Target, a DUF5640 domain-containing protein from Flavobacteriaceae (possibly one domain of it): MNKTLILILTLLPLISFGQHLKYCESAKQVESYLSGQWRENNAESKTVYKYWFTKGKGHLSESEISENGEELIELEVQPFVEIIKYDGGFKIKFIYQYETWISELKYLNSSKLVLKRNGVETEFYKLYK

Starting antibody Fv: VH: QVQLQESGPGLVKPSETLSLTCTVSGFSLDVGTFHWVRQAPGKGLEWLGVIYSVGVTTYNTPFTSRLTISVDTSKNQFSLKLSSVTAADTAVYYCARVGEEGKTHWGQGTLVTVSS VL: EIVLTQSPDFQSVTPKEKVTITCRASQSVRNYLHWYQQKPDQSPKLLIKHASTLASGIPSRFSGSGSGTDFTLTINSLEAEDAATYYCQQFYSKPTTFGQGTKLEIK

In silico complex, binder last:
Amino acid sequence: MNKTLILILTLLPLISFGQHLKYCESAKQVESYLSGQWRENNAESKTVYKYWFTKGKGHLSESEISENGEELIELEVQPFVEIIKYDGGFKIKFIYQYETWISELKYLNSSKLVLKRNGVETEFYKLYK
Amino acid sequence: QVQLQESGPGLVKPSETLSLTCTVSGFSLDVGTFHWVRQAPGKGLEWLGVIYSVGVTTYNTPFTSRLTISVDTSKNQFSLKLSSVTAADTAVYYCARVGEEGKTHWGQGTLVTVSS
Amino acid sequence: EIVLTQSPDFQSVTPKEKVTITCRASQSVRNYLHWYQQKPDQSPKLLIKHASTLASGIPSRFSGSGSGTDFTLTINSLEAEDAATYYCQQFYSKPTTFGQGTKLEIK
Repeated sequence: MNKTLILILTLLPLISFGQHLKYCESAKQVESYLSGQWRENNAESKTVYKYWFTKGKGHLSESEISENGEELIELEVQPFVEIIKYDGGFKIKFIYQYETWISELKYLNSSKLVLKRNGVETEFYKLYK
Repeated sequence: QVQLQESGPGLVKPSETLSLTCTVSGFSLDVGTFHWVRQAPGKGLEWLGVIYSVGVTTYNTPFTSRLTISVDTSKNQFSLKLSSVTAADTAVYYCARVGEEGKTHWGQGTLVTVSS
Repeated sequence: EIVLTQSPDFQSVTPKEKVTITCRASQSVRNYLHWYQQKPDQSPKLLIKHASTLASGIPSRFSGSGSGTDFTLTINSLEAEDAATYYCQQFYSKPTTFGQGTKLEIK
């Protein structure tokens, strides 16, 4: 009983843990976690990324933190955002007027986001009020 | 292999509507942005407008009252209609697609002459 | 709308020389600027993305630099096939706009 229980318990946590760390189950769940403000986990980055979803469309705005760190200066560029579910997880399309980016969603929860593009992973942490 | 091909009448009378179609092959219209750009003889490039894969359109300011860009996904085509044309609308008209990583594909262009 | 002013309007150049073309924006476009090449009777071709990133399939003799309002396209060793008109384009602010063009001819 104890050996069988340990084996089952070991498998169950690994399976559950992997799903929470790798992707959400639906595009709506991705939209929910992604909504809000994020910064790149890079001390030199001064860009704040804000996602929101409304009227069936996703949006991104980028703001730069001012030199004194007290203001956000919003850029005029605001791409549309689409969440694409596929058999291996999710991709995020960023549709700018004169370019489109597609990133693989590697990780998303309430505080951490990892996007992969051209073999490079970028980690973001969520900003809370 | 991505290809774009403009088609439509080469001659349009003043005050009529210029109508062009861009036929796209090698990808679907569900990714990227789809543009119309024109070039008057001996002049530079002039951006007319865009339709995003999500269906939103944006037009250059001088054309907002005369320009319509639309898509027909069943035919893998997007179109331009420019109403009330004058001789100033004589140009080579290009369609273009901007896709992943800014990869850009242009049609070969089609000359449209506005003359009575 | 943002006006892009290129310099020079025209330049006659010798093969293997270094060529520099500038683009000045009427207000900051950050790095949201592309460069295009258009050969006679051809459609435009993307050369440089985001001010400095070489587009796929473009020879390494082409490079771009700058941010904000001042941008430069450089051809380090001109080839005869580089005879063309070059355009900058900003896509920071709506509407997107092009510079007036710079025509390069081979001596």

The site is mostly beta strand. The heavy chain covers target F80, E82 and I95, the light chain meets the target loop at L75 to V77, and both close around target Q97 and Y98. Numbering runs sequentially along each chain, without an antibody scheme. All structures and binding effects here are computed, not measured.

The first candidate is G to F at heavy-chain position 99, in CDR-H3, where the glycine makes a backbone-to-backbone hydrogen bond with target T100. Judged against the starting design, the edit confers diminished predicted binding. No reliable pose emerges, but a likely explanation is that this stretch of backbone needs glycine's small size or flexibility. The start remains the working design.

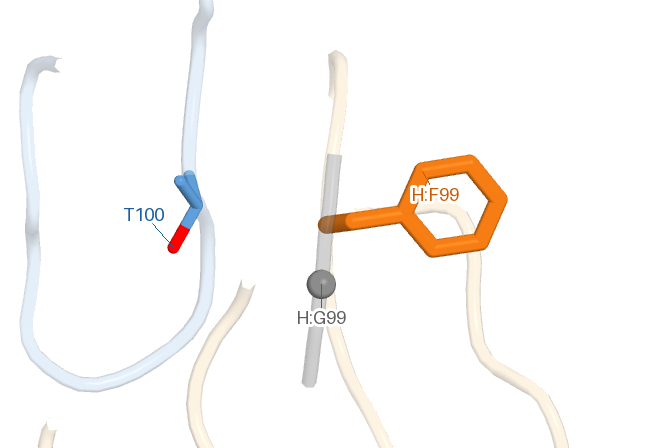
Heavy-chain G to F at position 99 beside target T100, with the old side chain gray, the new one orange and the target blue. These views use one predicted model apiece and draw its polar contacts as dashes; the discussion ignores those that don't recur across predictions.

Next is V to A at heavy-chain position 54, in CDR-H2, where valine rests against target F80 and E82. The predicted binding verdict: worsened, so valine stays. The complex cannot be placed with confidence, but alanine probably offers too little nonpolar surface to cover the target's phenyl ring.

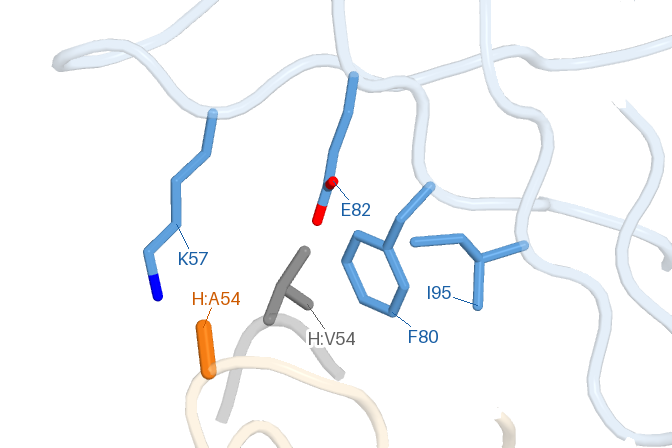
Heavy-chain V to A at position 54, with target K57, F80, E82 and I95.

In CDR-H1, V to I at heavy-chain position 31 changes a residue that only grazes target K93 and T100. The computed effect on binding is favorable, and the edit joins the working design. Isoleucine brushes the same residues just as lightly, so the contacts do not explain the gain.

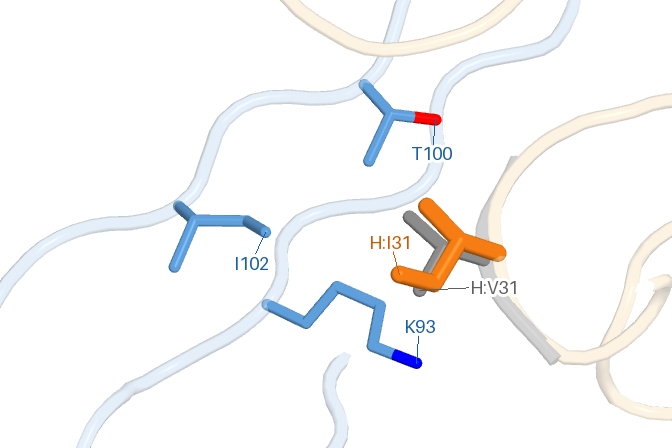
Heavy-chain V to I at position 31, with target K93, T100 and I102.

Next door, G to R at heavy-chain position 32 replaces a glycine in faint contact with target I95 and T100. Against the working design, predicted binding is greatly diminished, and the edit is dropped. There is no dependable pose to inspect. A glycine with little contact may still shape its loop or sit where a long side chain cannot fit.

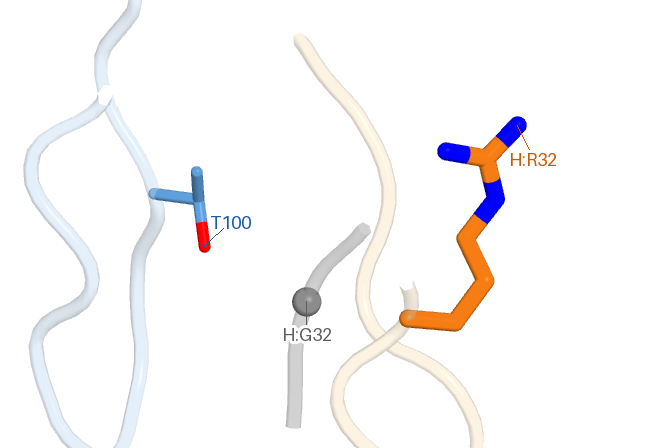
Heavy-chain G to R at position 32, laid onto the earlier design's pose, with target T100.

T to K at heavy-chain position 33, also in CDR-H1, replaces a threonine that lies against target Q97 and hydrogen-bonds to its backbone. The modelled verdict on binding: much worse, so threonine stays. Lysine's placement is uncertain, but its long, charged side chain is unlikely to reproduce a short-range bond from a compact residue.

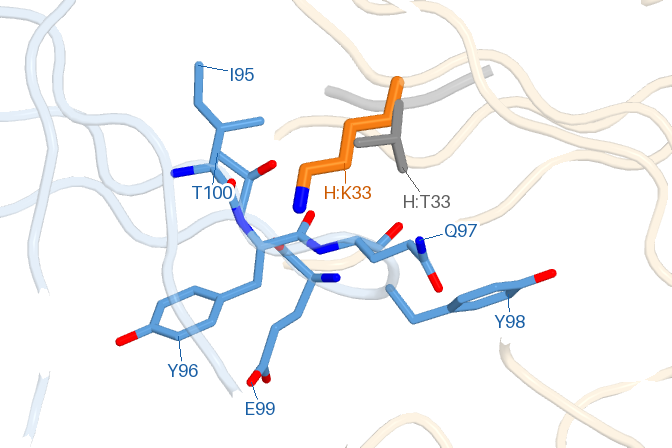
Heavy-chain T to K at position 33, laid onto the earlier design's pose, with target I95 through T100.

In CDR-L3, T to W at light-chain position 96 alters a residue nestled against target Q97 and Y98. The predicted effect on binding is strongly detrimental, and the edit is discarded. No trustworthy pose results. The indole ring probably crowds the space these target residues occupy between the two chains.

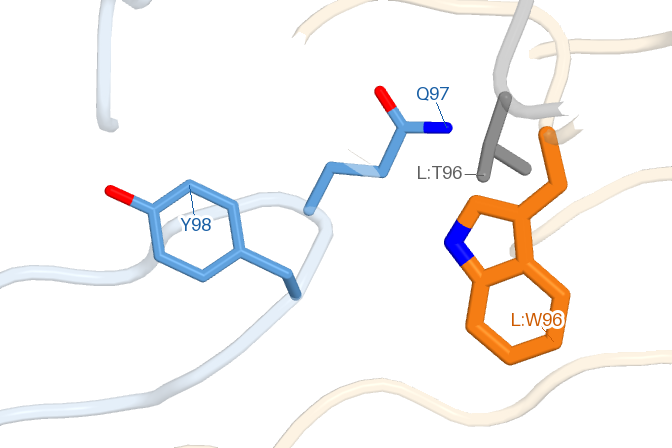
Light-chain T to W at position 96, with target Q97 and Y98.

The next candidate combines Y to R at heavy-chain position 52, Y to L at light-chain position 92 and S to N at light-chain position 93. The CDR-H2 tyrosine covers target F80, I95 and Q97. In CDR-L3, the tyrosine touches target L75 and E76 and bonds to the latter's backbone, while the serine also hydrogen-bonds to target E76. Together the edits confer far weaker predicted binding than the working design, and none is kept. The pose is unresolved. Losing two aromatic surfaces is a plausible cost, but no single edit can be blamed.

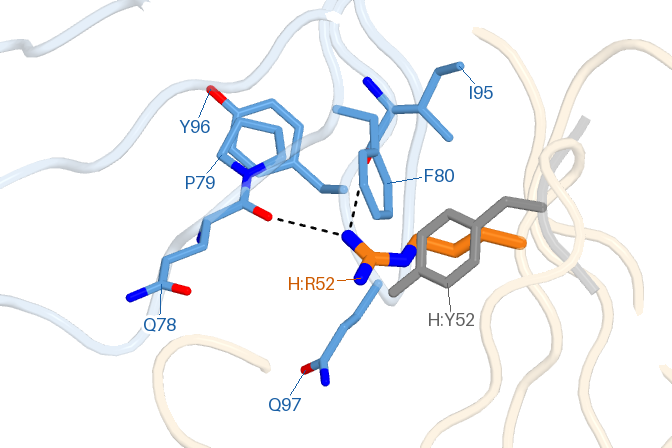
Heavy-chain Y to R at position 52, with target residues including F80, I95 and Q97.

T to S at light-chain position 96 removes a methyl group from the threonine touching target Q97 and Y98. The computed binding verdict: improved, and serine is carried forward. It only skims those residues, and heavy-chain W47 stops packing against target Y98. Taken with the tryptophan result, this suggests that room matters more here than extra contact.

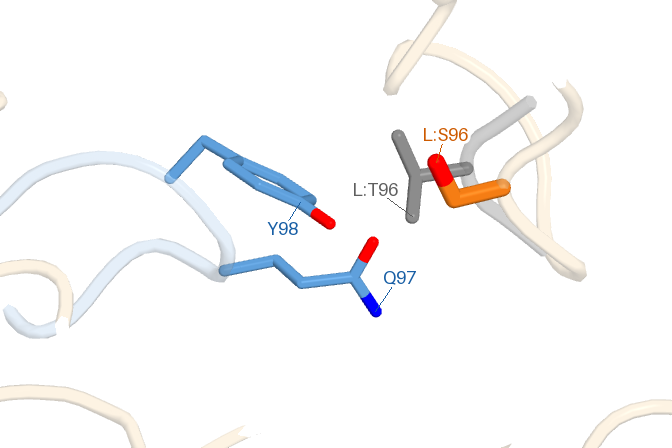
Light-chain T to S at position 96, with target Q97 and Y98.

Three heavy-chain edits come together: H to V at position 35, V to I at position 98 and E to N at position 100. The CDR-H1 histidine touches target Q97 and Y98, hydrogen-bonding to the former's backbone and to the latter. In CDR-H3, the valine meets target Y98 and the glutamate meets target I102. The expected effect on binding is severely detrimental, so the working design stands. With no reliable pose, disturbed packing around target Y98 is only a guess, and the edits' contributions cannot be separated.

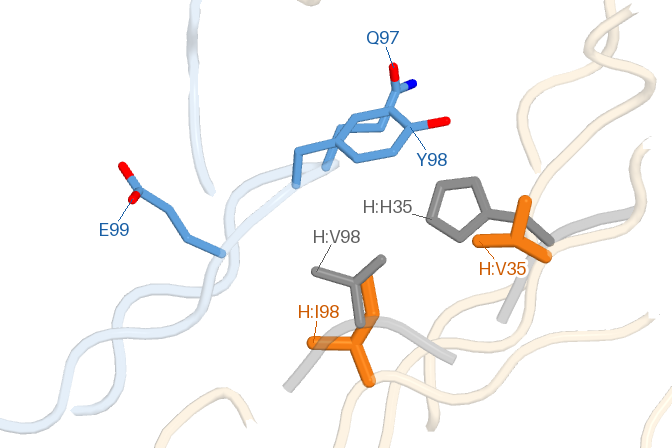
Heavy-chain V to I at position 98 and H to V at position 35, laid onto the earlier design's pose, with target Q97, Y98 and E99.

G to Q at heavy-chain position 32 puts a neutral side chain where glycine grazes target I95 and T100. Compared with the working design, predicted binding falls sharply, and glycine stays. The pose is again uncertain. Since glutamine and arginine both fare badly, size or backbone geometry is a likelier cause than charge.

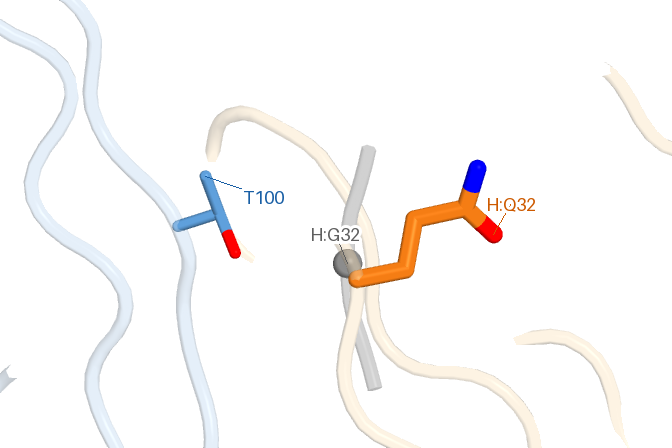
Heavy-chain G to Q at position 32, with target T100.

Another candidate has V to I at heavy-chain position 54, S to T at light-chain position 93 and P to L at light-chain position 95. At this point the valine touches target F80, the serine hydrogen-bonds to target E76, and the CDR-L3 proline has no consistent target contact. The predicted verdict on binding: improved, and all three are kept. Isoleucine reaches target I95 as well as F80, threonine trades the hydrogen bond for packing against target E76, and leucine makes no lasting contact. New backbone hydrogen bonds link light-chain Y92 to target V77 and light-chain K94 to target Q97. Fuller hydrophobic coverage would fit the earlier alanine result, but a resettled CDR-L3 could matter as much.

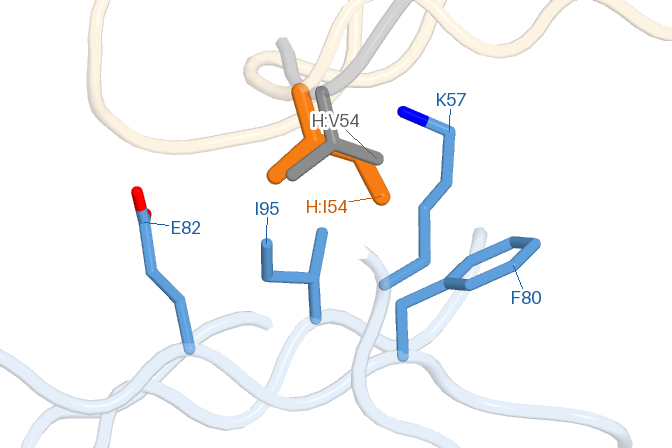
Heavy-chain V to I at position 54, with target K57, F80, E82 and I95.

Next come G to H at heavy-chain position 102, H to L at light-chain position 34 and F to L at light-chain position 91. The CDR-H3 glycine hardly reaches target Y98 and E99, while the CDR-L1 histidine and CDR-L3 phenylalanine both press on target Y98. The modelled effect on binding is highly unfavorable, and the set is dropped. The new histidine touches and hydrogen-bonds to target E99, and light-chain L91 meets target Q97 and Y98, but light-chain L34 loses steady contact. Heavy-chain H35 and W47 lose hydrogen bonds to target Y98, and heavy-chain V50 leaves target Q97. The new bond apparently cannot offset the wider disruption.

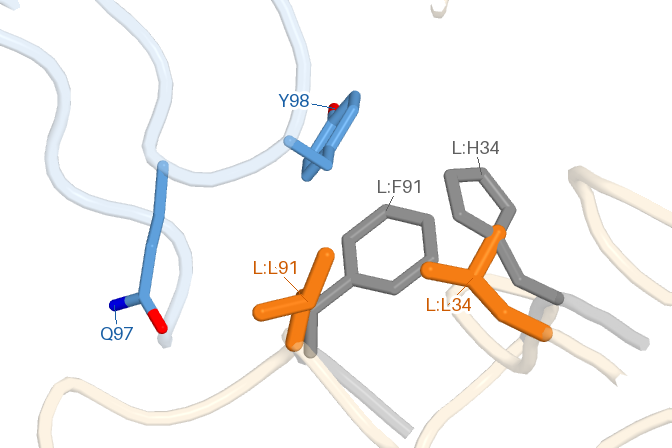
Light-chain F to L at position 91 and H to L at position 34, with target Q97 and Y98.

Y to L at heavy-chain position 52 swaps the ring spanning target F80, I95 and Q97 for a branched side chain. Relative to the working design, it confers much poorer predicted binding, so tyrosine stays. Leucine touches the same residues, but light-chain Y92 loses its backbone bond to target V77. The tyrosine's broad, flat shape may help seat the whole Fv.

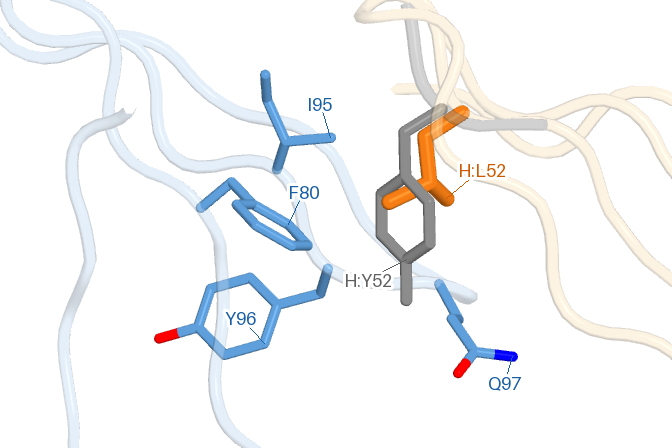
Heavy-chain Y to L at position 52, with target F80, I95, Y96 and Q97.

F to L at light-chain position 91 now comes alone, replacing the ring against target Y98. The computed binding verdict: improved, and the edit enters the working design. Leucine keeps that contact, light-chain Y32 and H50 join it on target Y98, and heavy-chain I31 settles against target T100. Heavy-chain H35 gives up its hydrogen bonds to target Q97 and Y98 and its packing on the latter. The smaller residue may let target Y98 nestle toward the light chain. The earlier trio's loss therefore probably comes from its other edits or from the combination.

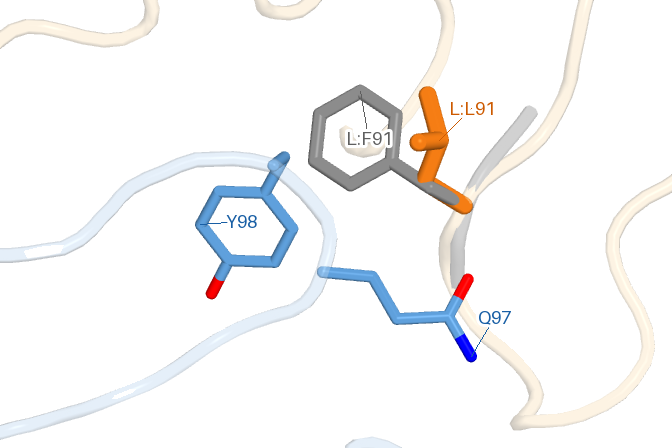
Light-chain F to L at position 91, with target Q97 and Y98.

G to S at heavy-chain position 99 adds a small side chain where glycine pairs with the backbone of target T100. The predicted effect on binding is detrimental, and glycine stays. Serine keeps the hydrogen bond, so the contacts offer no explanation. As phenylalanine also loses ground, the loop may prefer a conformation that suits glycine.

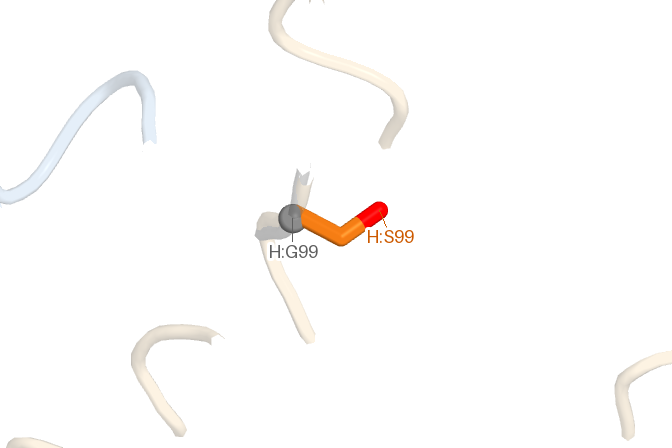
Heavy-chain G to S at position 99, with no target residue close enough to be drawn.

The best design overall carries heavy-chain I31 and I54 with light-chain L91, T93, L95 and S96. It is predicted to bind far better than the start, with a confidently modelled interface.

Its sequence: VH: QVQLQESGPGLVKPSETLSLTCTVSGFSLDIGTFHWVRQAPGKGLEWLGVIYSIGVTTYNTPFTSRLTISVDTSKNQFSLKLSSVTAADTAVYYCARVGEEGKTHWGQGTLVTVSS VL: EIVLTQSPDFQSVTPKEKVTITCRASQSVRNYLHWYQQKPDQSPKLLIKHASTLASGIPSRFSGSGSGTDFTLTINSLEAEDAATYYCQQLYTKLSTFGQGTKLEIK

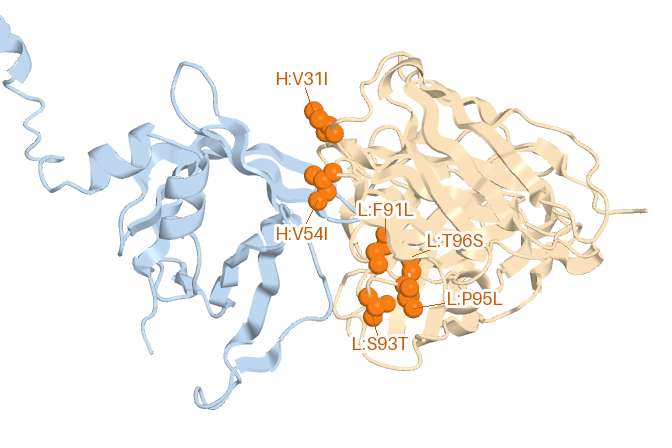
The whole final complex, with the target pale blue, the binder pale orange and side chains that differ from the start as orange spheres.

For this target, the predictions favor a snug but uncrowded pocket around target Q97 and Y98. Heavy-chain T33 and Y52 and the backbone of light-chain K94 hydrogen-bond to the glutamine, while heavy-chain V98 and light-chain Y32, H50 and L91 surround the tyrosine. Smaller residues do well nearby: leucine at light-chain position 91 and serine at 96.

Over target F80 and I95, they favor tyrosine at heavy-chain position 52 and a branched hydrophobic residue at 54, although isoleucine there is tested only alongside other edits. Isoleucine also suits heavy-chain position 31, near target T100. Along the edge, light-chain Y92 and T93 hold the target loop at L75 to V77, and light-chain R30 forms a salt bridge with target E64.

The predictions argue against replacing heavy-chain G32 or G99, putting lysine at heavy-chain position 33, losing the ring of heavy-chain Y52, trimming heavy-chain position 54 to alanine, or adding bulk at light-chain position 96.